# Sequence changes in a minibinder against a DUF1883 domain-containing protein

The target is a bacterial DUF1883 domain-containing protein, and the binder is a 74-residue minibinder.

Target sequence: MKYLHEEFDCAGGETVRVDLNKQANVRLLDDNNYRHFRSGGRYRCGGGLAKTTPVLLTVPNAGRWHVVVDLGGYAGSVRASITLLN

Starting binder sequence: DEEEEDEEFIERLIEFLKEHGDSIKAIRFFYLRDGDDEESYIRFYRRLMRRLRENNIDAFIFMKEVESEEEEEQ

Predicted structure:
């Protein structure tokens, strides 16, 4: 499955803002769950299908956090902007 | 039309950046391309960069190509 990926070192409490031009899945994963996602394994994440923009997700705790934007394996295109806010 | 959608997206993004620039720790720009033409990607990128420059937005910008899950061929 194709996806966009970005990572941030976070203190906890930051807001991840994702702006989309079309519907897409937006996922917020800790380092462990991202490894599972990348491997095609079972994982847990914040977020899910985004029908509106902007998408705002709060980083729950300190650590390396991963933001994934994907189309669930469907063909298509999406433009995304991923912004980390205090 | 795809170009009109891109213009609307860029315009909203520029407005956000102008209003909230001081609160941004990092910004990344991406284009998820699946079954897409490269020309559309290049036009979007050029327009975005022009608008950022016109508005004096000096953000760190990464354009990433779409990656697949590492469903290893092995």
């Amino acid at each position: 499955m194709k996806y966009l990926h970005e990572e941030f070192d976070c203190a906890g409490g930051e807001t991840v803002r994702v702006d989309l031009n079309k519907q897409a899945n937006v996922r917020l994963l800790d380092d462990n769950n991202y490894r599972h996602f990348r491997s095609g394994g079972r994982y847990r994440c914040g977020g899910g299908l985004a029908k509106t923009t902007p998408v705002l997700l709060t980083v729950p705790n300190a650590g390396r956090w991963h933001v994934v934007v994907d189309l669930g394996g469907y063909a298509g295109s999406v433009r995304a902007s991923i912004t980390l806010l205090n | 039309d795809e170009e009109e959608e891109d213009e609307e997206f860029i315009e909203r993004l520029i407005e956000f950046l102008k209003e909230h620039g001081d609160s941004i720790k990092a910004i990344r720009f991406f284009y998820l391309r699946d079954g897409d033409d490269e020309e559309s990607y290049i036009r979007f990128y050029r327009r975005l960069m022009r608008r950022l420059r016109e508005n004096n937005i000096d953000a760190f910008i990464f354009m990433k190509e779409v990656e697949s899950e590492e469903e290893e061929e092995q």

Every structure and every binding effect described here was computed from models, not measured, and should be read as a prediction.

## 1. K64→R

The first design carried the substitution K64→R, in the loop just before the binder's second strand. In the starting design, the K64 side chain formed a hydrogen bond to the backbone of the target's H5 and a salt bridge with the target's E6. The predicted effect of K64→R on binding was neutral, and K64 was kept. R64 still paired with E6 but no longer bonded to H5. Both side chains are positively charged, which probably explains why the exchange mattered so little opposite an acidic residue.

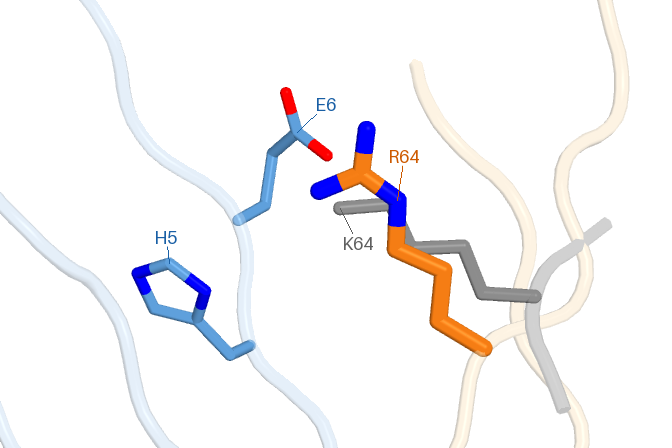
Close-up of K64→R with the target's H5 and E6, the old side chain in gray, the new one in orange and the target's residues in blue. Here and below, any dashes link polar atoms that lie close in one sampled model; only those that persist from model to model count as bonds in the text.

## 2. L32→Y

The substitution L32→Y fell near the end of the binder's first strand. L32 packed against the target's K2, Y3, L4, D70, L71 and V78, and its backbone paired with that of V78. Relative to the best design so far, still the starting one, L32→Y was not predicted to alter the association with the target, and L32 stayed. Y32 kept all of these contacts except the one with D70, and its side chain gained a hydrogen bond to the backbone of K2. The aromatic ring probably covered much the same mixed patch as leucine, with the new polar contact adding little overall.

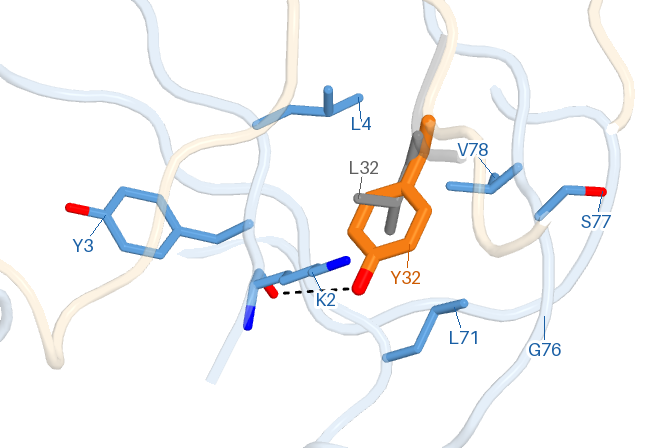
Close-up of L32→Y with the target's K2, Y3, L4, L71, G76, S77 and V78.

## 3. F30→L

Also in the first strand, F30 packed on the target's L4, E6 and I82, while its backbone paired with A80. The substitution F30→L replaced the aromatic ring with a smaller apolar side chain. For binding to the target, it was predicted to be beneficial, and L30 was carried forward. L30 touched the same target residues as F30 had. Elsewhere, the backbone of the binder's R33 gained a hydrogen bond to the target's K2, but D34 lost its backbone pairing with G76 and S40 its hydrogen bond to R79. The contacts therefore do not clearly explain the gain; they show only that leucine's bulk sufficed to cover this patch.

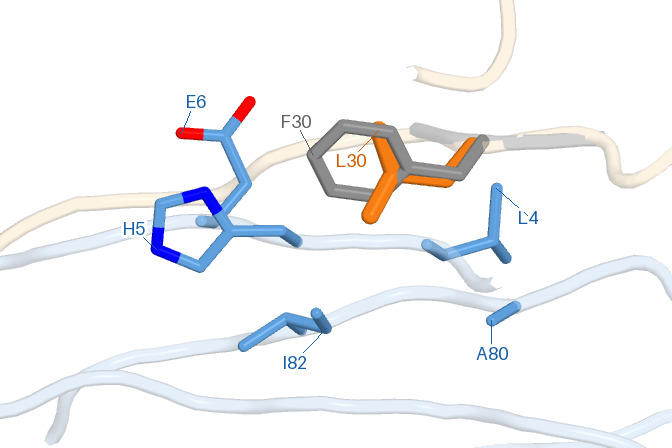
Close-up of F30→L with the target's L4, H5, E6, A80 and I82.

## 4. S68→H

S68, in the binder's second strand, made only a slight contact with the target's K2. The substitution S68→H placed a larger, aromatic side chain there. In this variant, the binder's predicted hold on the target was unchanged, so S68 remained. H68 formed a hydrogen bond to the target's Y3 and packed against it. These added contacts brought no predicted advantage, and the model gives no clear reason why.

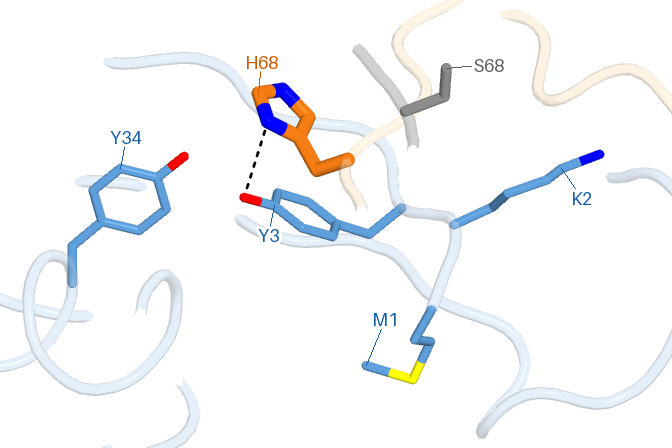
Close-up of S68→H with the target's M1, K2, Y3 and Y34.

## 5. F9→Q/K25→G

This design joined two substitutions. F9, in the first helix, packed on the target's D19, L20, N21, R79 and A80. K25, at the start of the first strand, formed a salt bridge with the target's E14, paired through its backbone with L84, and packed on E14, L84 and N86. The interaction between the target and the F9→Q/K25→G variant was predicted to suffer greatly, and both substitutions were dropped. The model no longer placed the binder on the target with any certainty, so no new contacts can be described. The loss of an apolar ring and of a positive charge facing E14 may both have contributed, but the pair cannot be separated.

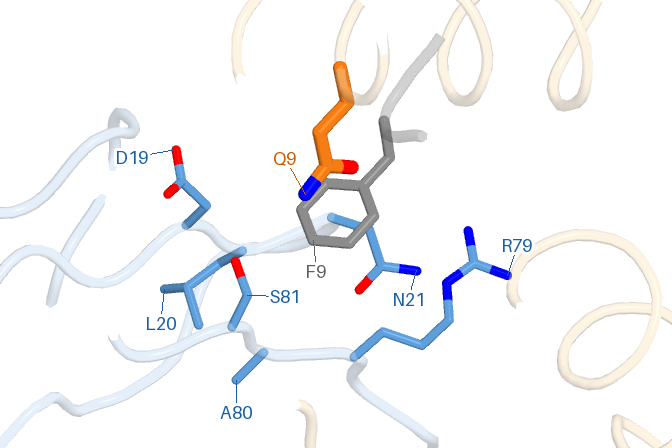
Close-up of F9→Q with the target's D19, L20, N21, R79, A80 and S81.

## 6. F9→G/F16→I

Two phenylalanines of the first helix were replaced together. F9 covered the target's D19, L20, N21, R79 and A80, while F16 packed on R17, T83 and L85. Following F9→G/F16→I, the binder was predicted to bind the target less tightly than the best design so far, and both phenylalanines were retained. G9 made no lasting contact, and I16 kept only R17. The binder's H20 gained contact with L85, but L13 lost S81 and L30 lost I82. Glycine has no side chain with which to cover the patch under F9, a likely part of the loss, though the share due to F16→I is unknown.

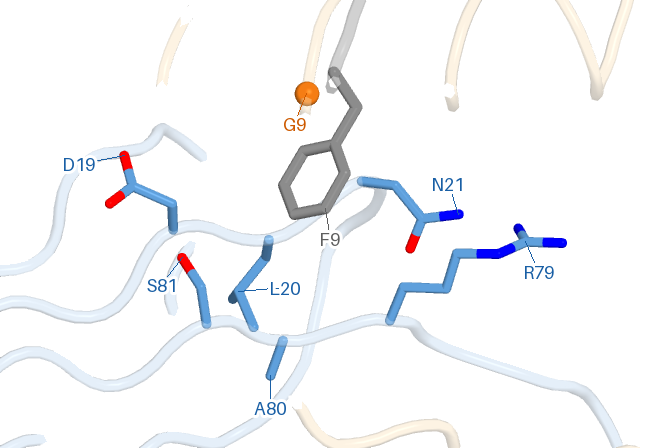
Close-up of F9→G with the target's D19, L20, N21, R79, A80 and S81.

## 7. F29→V

F29, in the first strand, packed on the target's S81. The substitution F29→V offered a smaller apolar side chain. Its predicted effect on binding was positive, and V29 joined L30 in the best design so far. V29 only grazed the target's A80 and S81, and the binder's L13 lost its packing on S81. The improvement thus came with thinner contacts, which do not explain it.

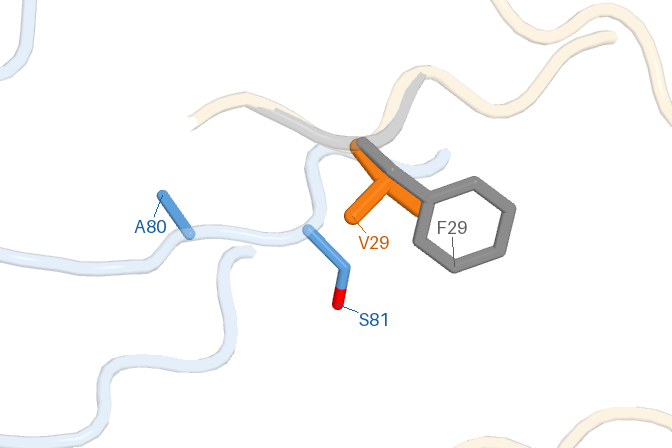
Close-up of F29→V with the target's A80 and S81.

## 8. L13→E/E67→M

L13, in the first helix, lay lightly against the target's S81, and E67, in the second strand, lightly against L4 and H5. The substitutions L13→E and E67→M were made together. Relative to the best design so far, they were predicted to weaken the association with the target, and neither was kept. E13 gained a salt bridge with R17 and a hydrogen bond to S81, but it also sat close to D19, whose charge is the same. M67 held no lasting contact. Repulsion from D19 may have offset the new polar contacts, although the part played by E67→M cannot be isolated.

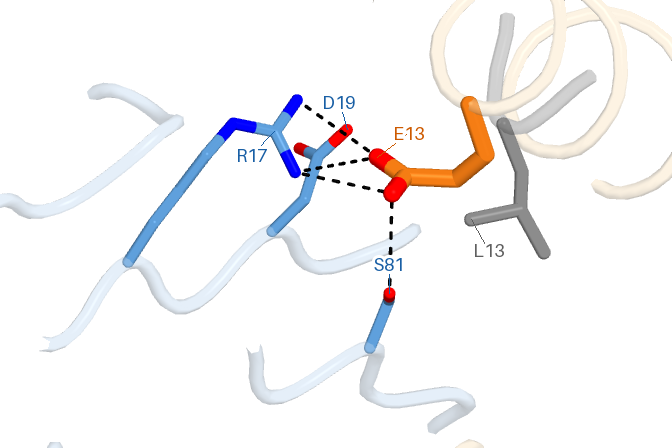
Close-up of L13→E with the target's R17, D19 and S81.

## 9. E2→L

E2, near the start of the first helix, formed a salt bridge with the target's R79. The substitution E2→L removed its charge. For binding to the target, this was predicted to be harmful, and E2 was retained. L2 made no steady contact. The binder's F9 and L13 both gained packing on S81, and D6 a hydrogen bond to N21, while D34 lost its contacts with G76 and S77. The likeliest reason is the lost charge pairing, since leucine cannot form a salt bridge with arginine.

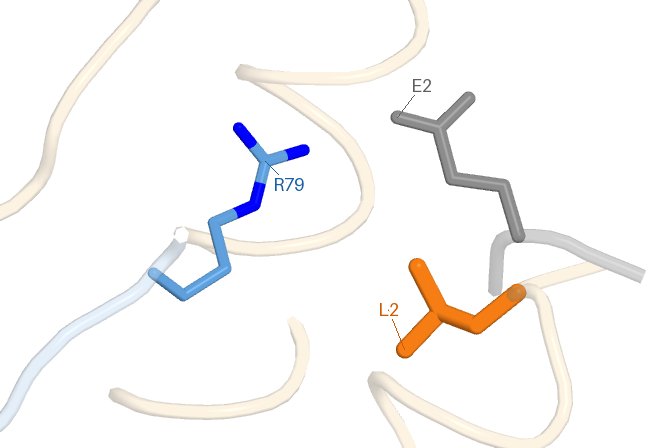
Close-up of E2→L with the target's R79.

## 10. L32→M/E69→P

L32 retained its packing on the target's K2, Y3, L4, L71 and V78, as well as its backbone pairing with V78. E69, in the loop after the second strand, packed on K2. In the L32→M/E69→P variant, the binder's predicted hold on the target was stronger, and both substitutions were carried forward. M32 preserved every contact of L32, whereas P69 moved to the target's R38 and S39. The binder's E65 now packed on K2 and formed a salt bridge with it. That new charge pairing may have helped, but the credit cannot be divided between the two substitutions.

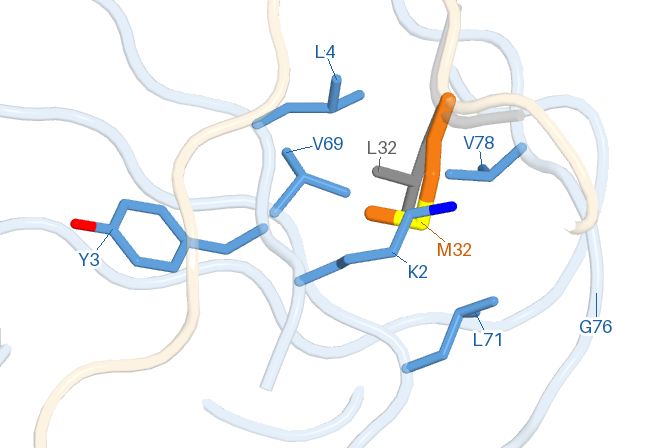
Close-up of L32→M with the target's K2, Y3, L4, V69, L71, G76 and V78.

## 11. F16→L/A26→K/E71→S

Three substitutions were combined here. F16 packed on the target's R17 and T83; A26, in the first strand, packed on F8 and paired through its backbone with L84; and E71, in the C-terminal loop, lightly touched G40. The interaction between the target and the F16→L/A26→K/E71→S variant was predicted to benefit, and all three substitutions were carried forward. L16 kept both contacts of F16. K26 kept those of A26 and added a salt bridge with E6 and a hydrogen bond to the backbone of E7. S71 formed a hydrogen bond to the backbone of F37 and packed on F37, G40 and Y43. A positive charge suits the acidic E6, a plausible source of the gain, but no single substitution was tested alone.

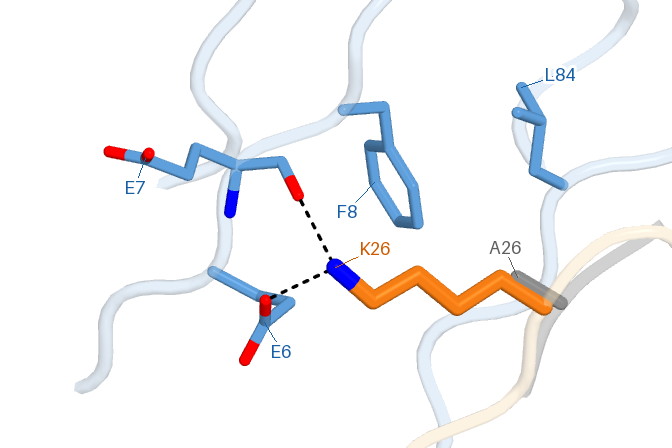
Close-up of A26→K with the target's E6, E7, F8 and L84.

## 12. R28→Q/D34→L/S68→Y

R28, in the first strand, packed on the target's E6 and paired through its backbone with I82. D34, in the following loop, formed a hydrogen bond to the backbone of G76 and packed on G76 and S77. S68 now paired through its backbone with M1 and packed on R38. Following R28→Q/D34→L/S68→Y, the binder was predicted to bind the target far less tightly, and all three residues were restored. Q28 kept the contacts of R28, L34 shifted to K2 and A75, and Y68 packed on K2, Y3 and L4. Leucine cannot replace the hydrogen bond of D34, which may account for part of the loss; the remainder is unresolved.

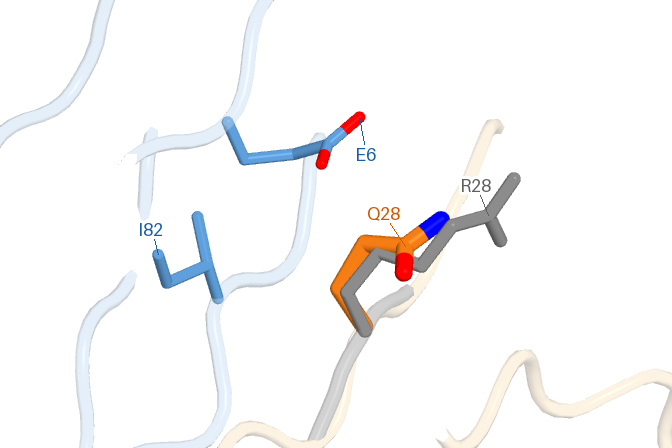
Close-up of R28→Q with the target's E6 and I82.

## 13. R33→S

R33, in the loop after the first strand, met the target through a hydrogen bond from its backbone to K2. The substitution R33→S changed only the side chain. Its predicted effect on binding was strongly negative, and R33 was kept. S33 made the same backbone contact. Elsewhere, the binder's Y31 lost its hydrogen bond to R79 and D34 its packing on S77, while D6 and S40 gained hydrogen bonds to N21 and R79. These modest shifts do not explain so large a drop.

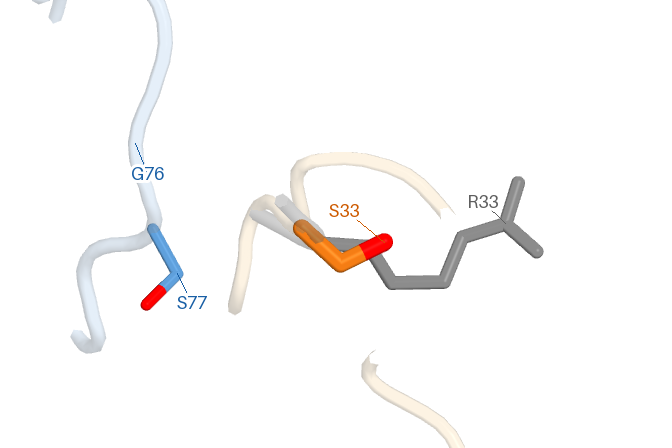
Close-up of R33→S with the target's G76 and S77.

## 14. F9→L/L13→I

F9 now packed on the target's D19, L20, N21, R79, A80 and S81, with L13 lightly touching S81. Both were replaced by apolar residues. Relative to the best design so far, F9→L/L13→I was predicted to weaken the association with the target, and neither substitution was kept. L9 lost A80 and S81, while I13 packed on S81. The binder's R12 also lost its hydrogen bond to the backbone of L20. Leucine is smaller than phenylalanine and probably covered less of this patch, though the effect of L13→I is not separable.

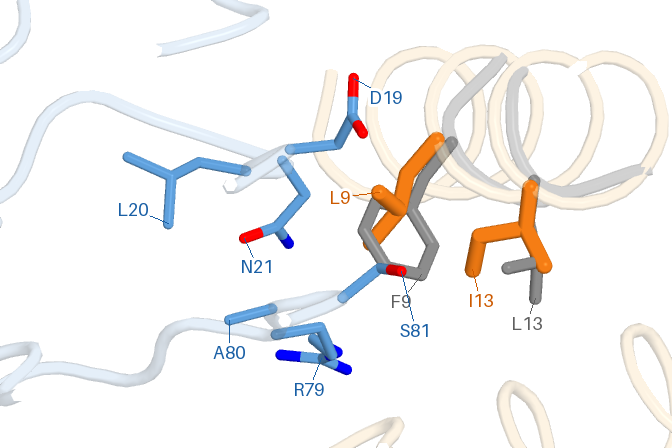
Close-up of F9→L/L13→I with the target's D19, L20, N21, R79, A80 and S81.

## 15. Y31→T/R33→S/V66→E

Y31, in the first strand, packed on the target's R79 and formed a hydrogen bond to it. R33 made its backbone contact with K2, and V66, in the second strand, packed on Y3 and paired with its backbone. For binding to the target, the combination Y31→T/R33→S/V66→E was predicted to be harmful, and none of it was kept. T31 retained the hydrogen bond to R79 and added one to the backbone of V78. S33 kept the contact with K2, and E66 gained packing and a hydrogen bond with H5. The polar contacts grew, so they do not explain the loss; R33→S had already been unfavorable alone.

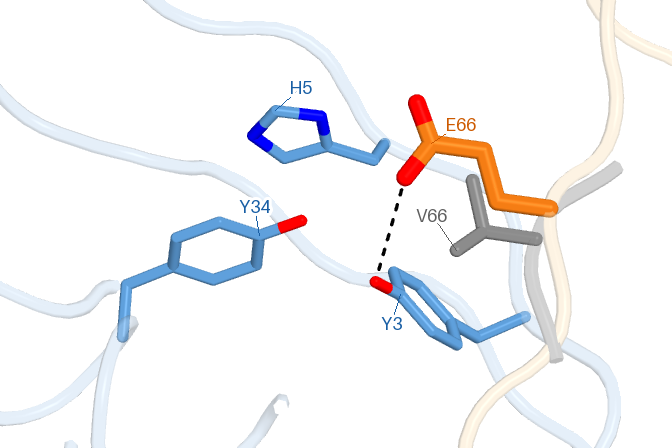
Close-up of V66→E with the target's Y3, H5 and Y34.

## 16. R12→S/R33→S/Y41→L

R12, in the first helix, formed a hydrogen bond to the backbone of the target's L20, and R33 again met K2 through its backbone. Y41, in the second helix, had no steady contact. In the R12→S/R33→S/Y41→L variant, the binder's predicted hold on the target was much weaker, and the three residues were left as they were. S12 only brushed R17 and D19, S33 kept its backbone contact, and L41 lightly touched R79. Serine is too short to replace arginine's reach, a possible contribution, but R33→S was again present.

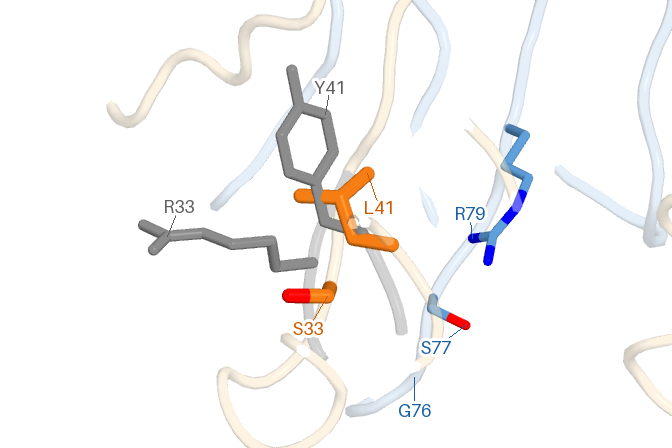
Close-up of R33→S/Y41→L with the target's G76, S77 and R79.

## The best design overall

The best design overall was the one that introduced F16→L/A26→K/E71→S. It also carried F29→V, F30→L, L32→M and E69→P, and was predicted to bind far better than the starting design.

Final binder sequence: DEEEEDEEFIERLIELLKEHGDSIKKIRVLYMRDGDDEESYIRFYRRLMRRLRENNIDAFIFMKEVESPESEEQ

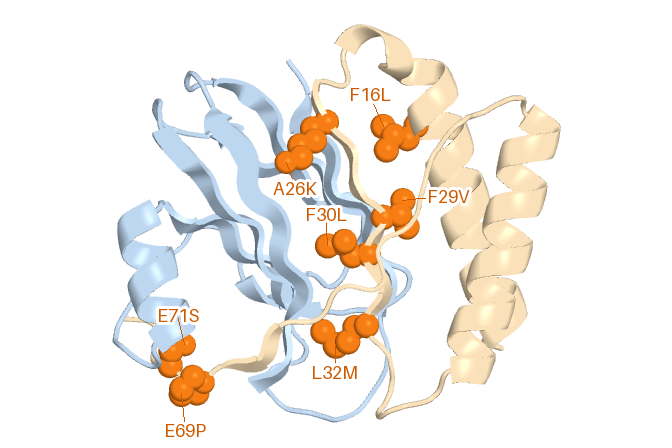
The whole final complex, with the target in pale blue, the binder in pale orange and the side chains that differ from the start shown as orange spheres.

## What this target wants from a binder

The predictions favor a binder whose first strand pairs, backbone to backbone, with the target's V78 to L84, while its second strand pairs with M1 and Y3. Within the first strand, position 30 favored leucine over phenylalanine and position 29 valine over phenylalanine. Position 32 accepted leucine, tyrosine or methionine against the patch around K2, L4 and V78. Lysine at position 26 is a promising partner for the target's E6, though it was tested only in company.

On the first helix, position 9 appears to need a large aromatic side chain over D19 to S81: glutamine, glycine and leucine all accompanied losses, each alongside another substitution. Position 2 should remain acidic to meet R79. Position 16 tolerated leucine within a favorable combination.

In the loops, R33 is best left alone, since serine was unfavorable by itself and in both combinations, for reasons the contacts do not show. D34 is prudent to keep, and either lysine or arginine serves at position 64. Serine at position 71 and proline at position 69 remain reasonable choices, with their individual contributions unproven. What the predictions advise against is stripping charge opposite R79, shrinking the residue at position 9, or assuming that additional polar contacts will improve binding.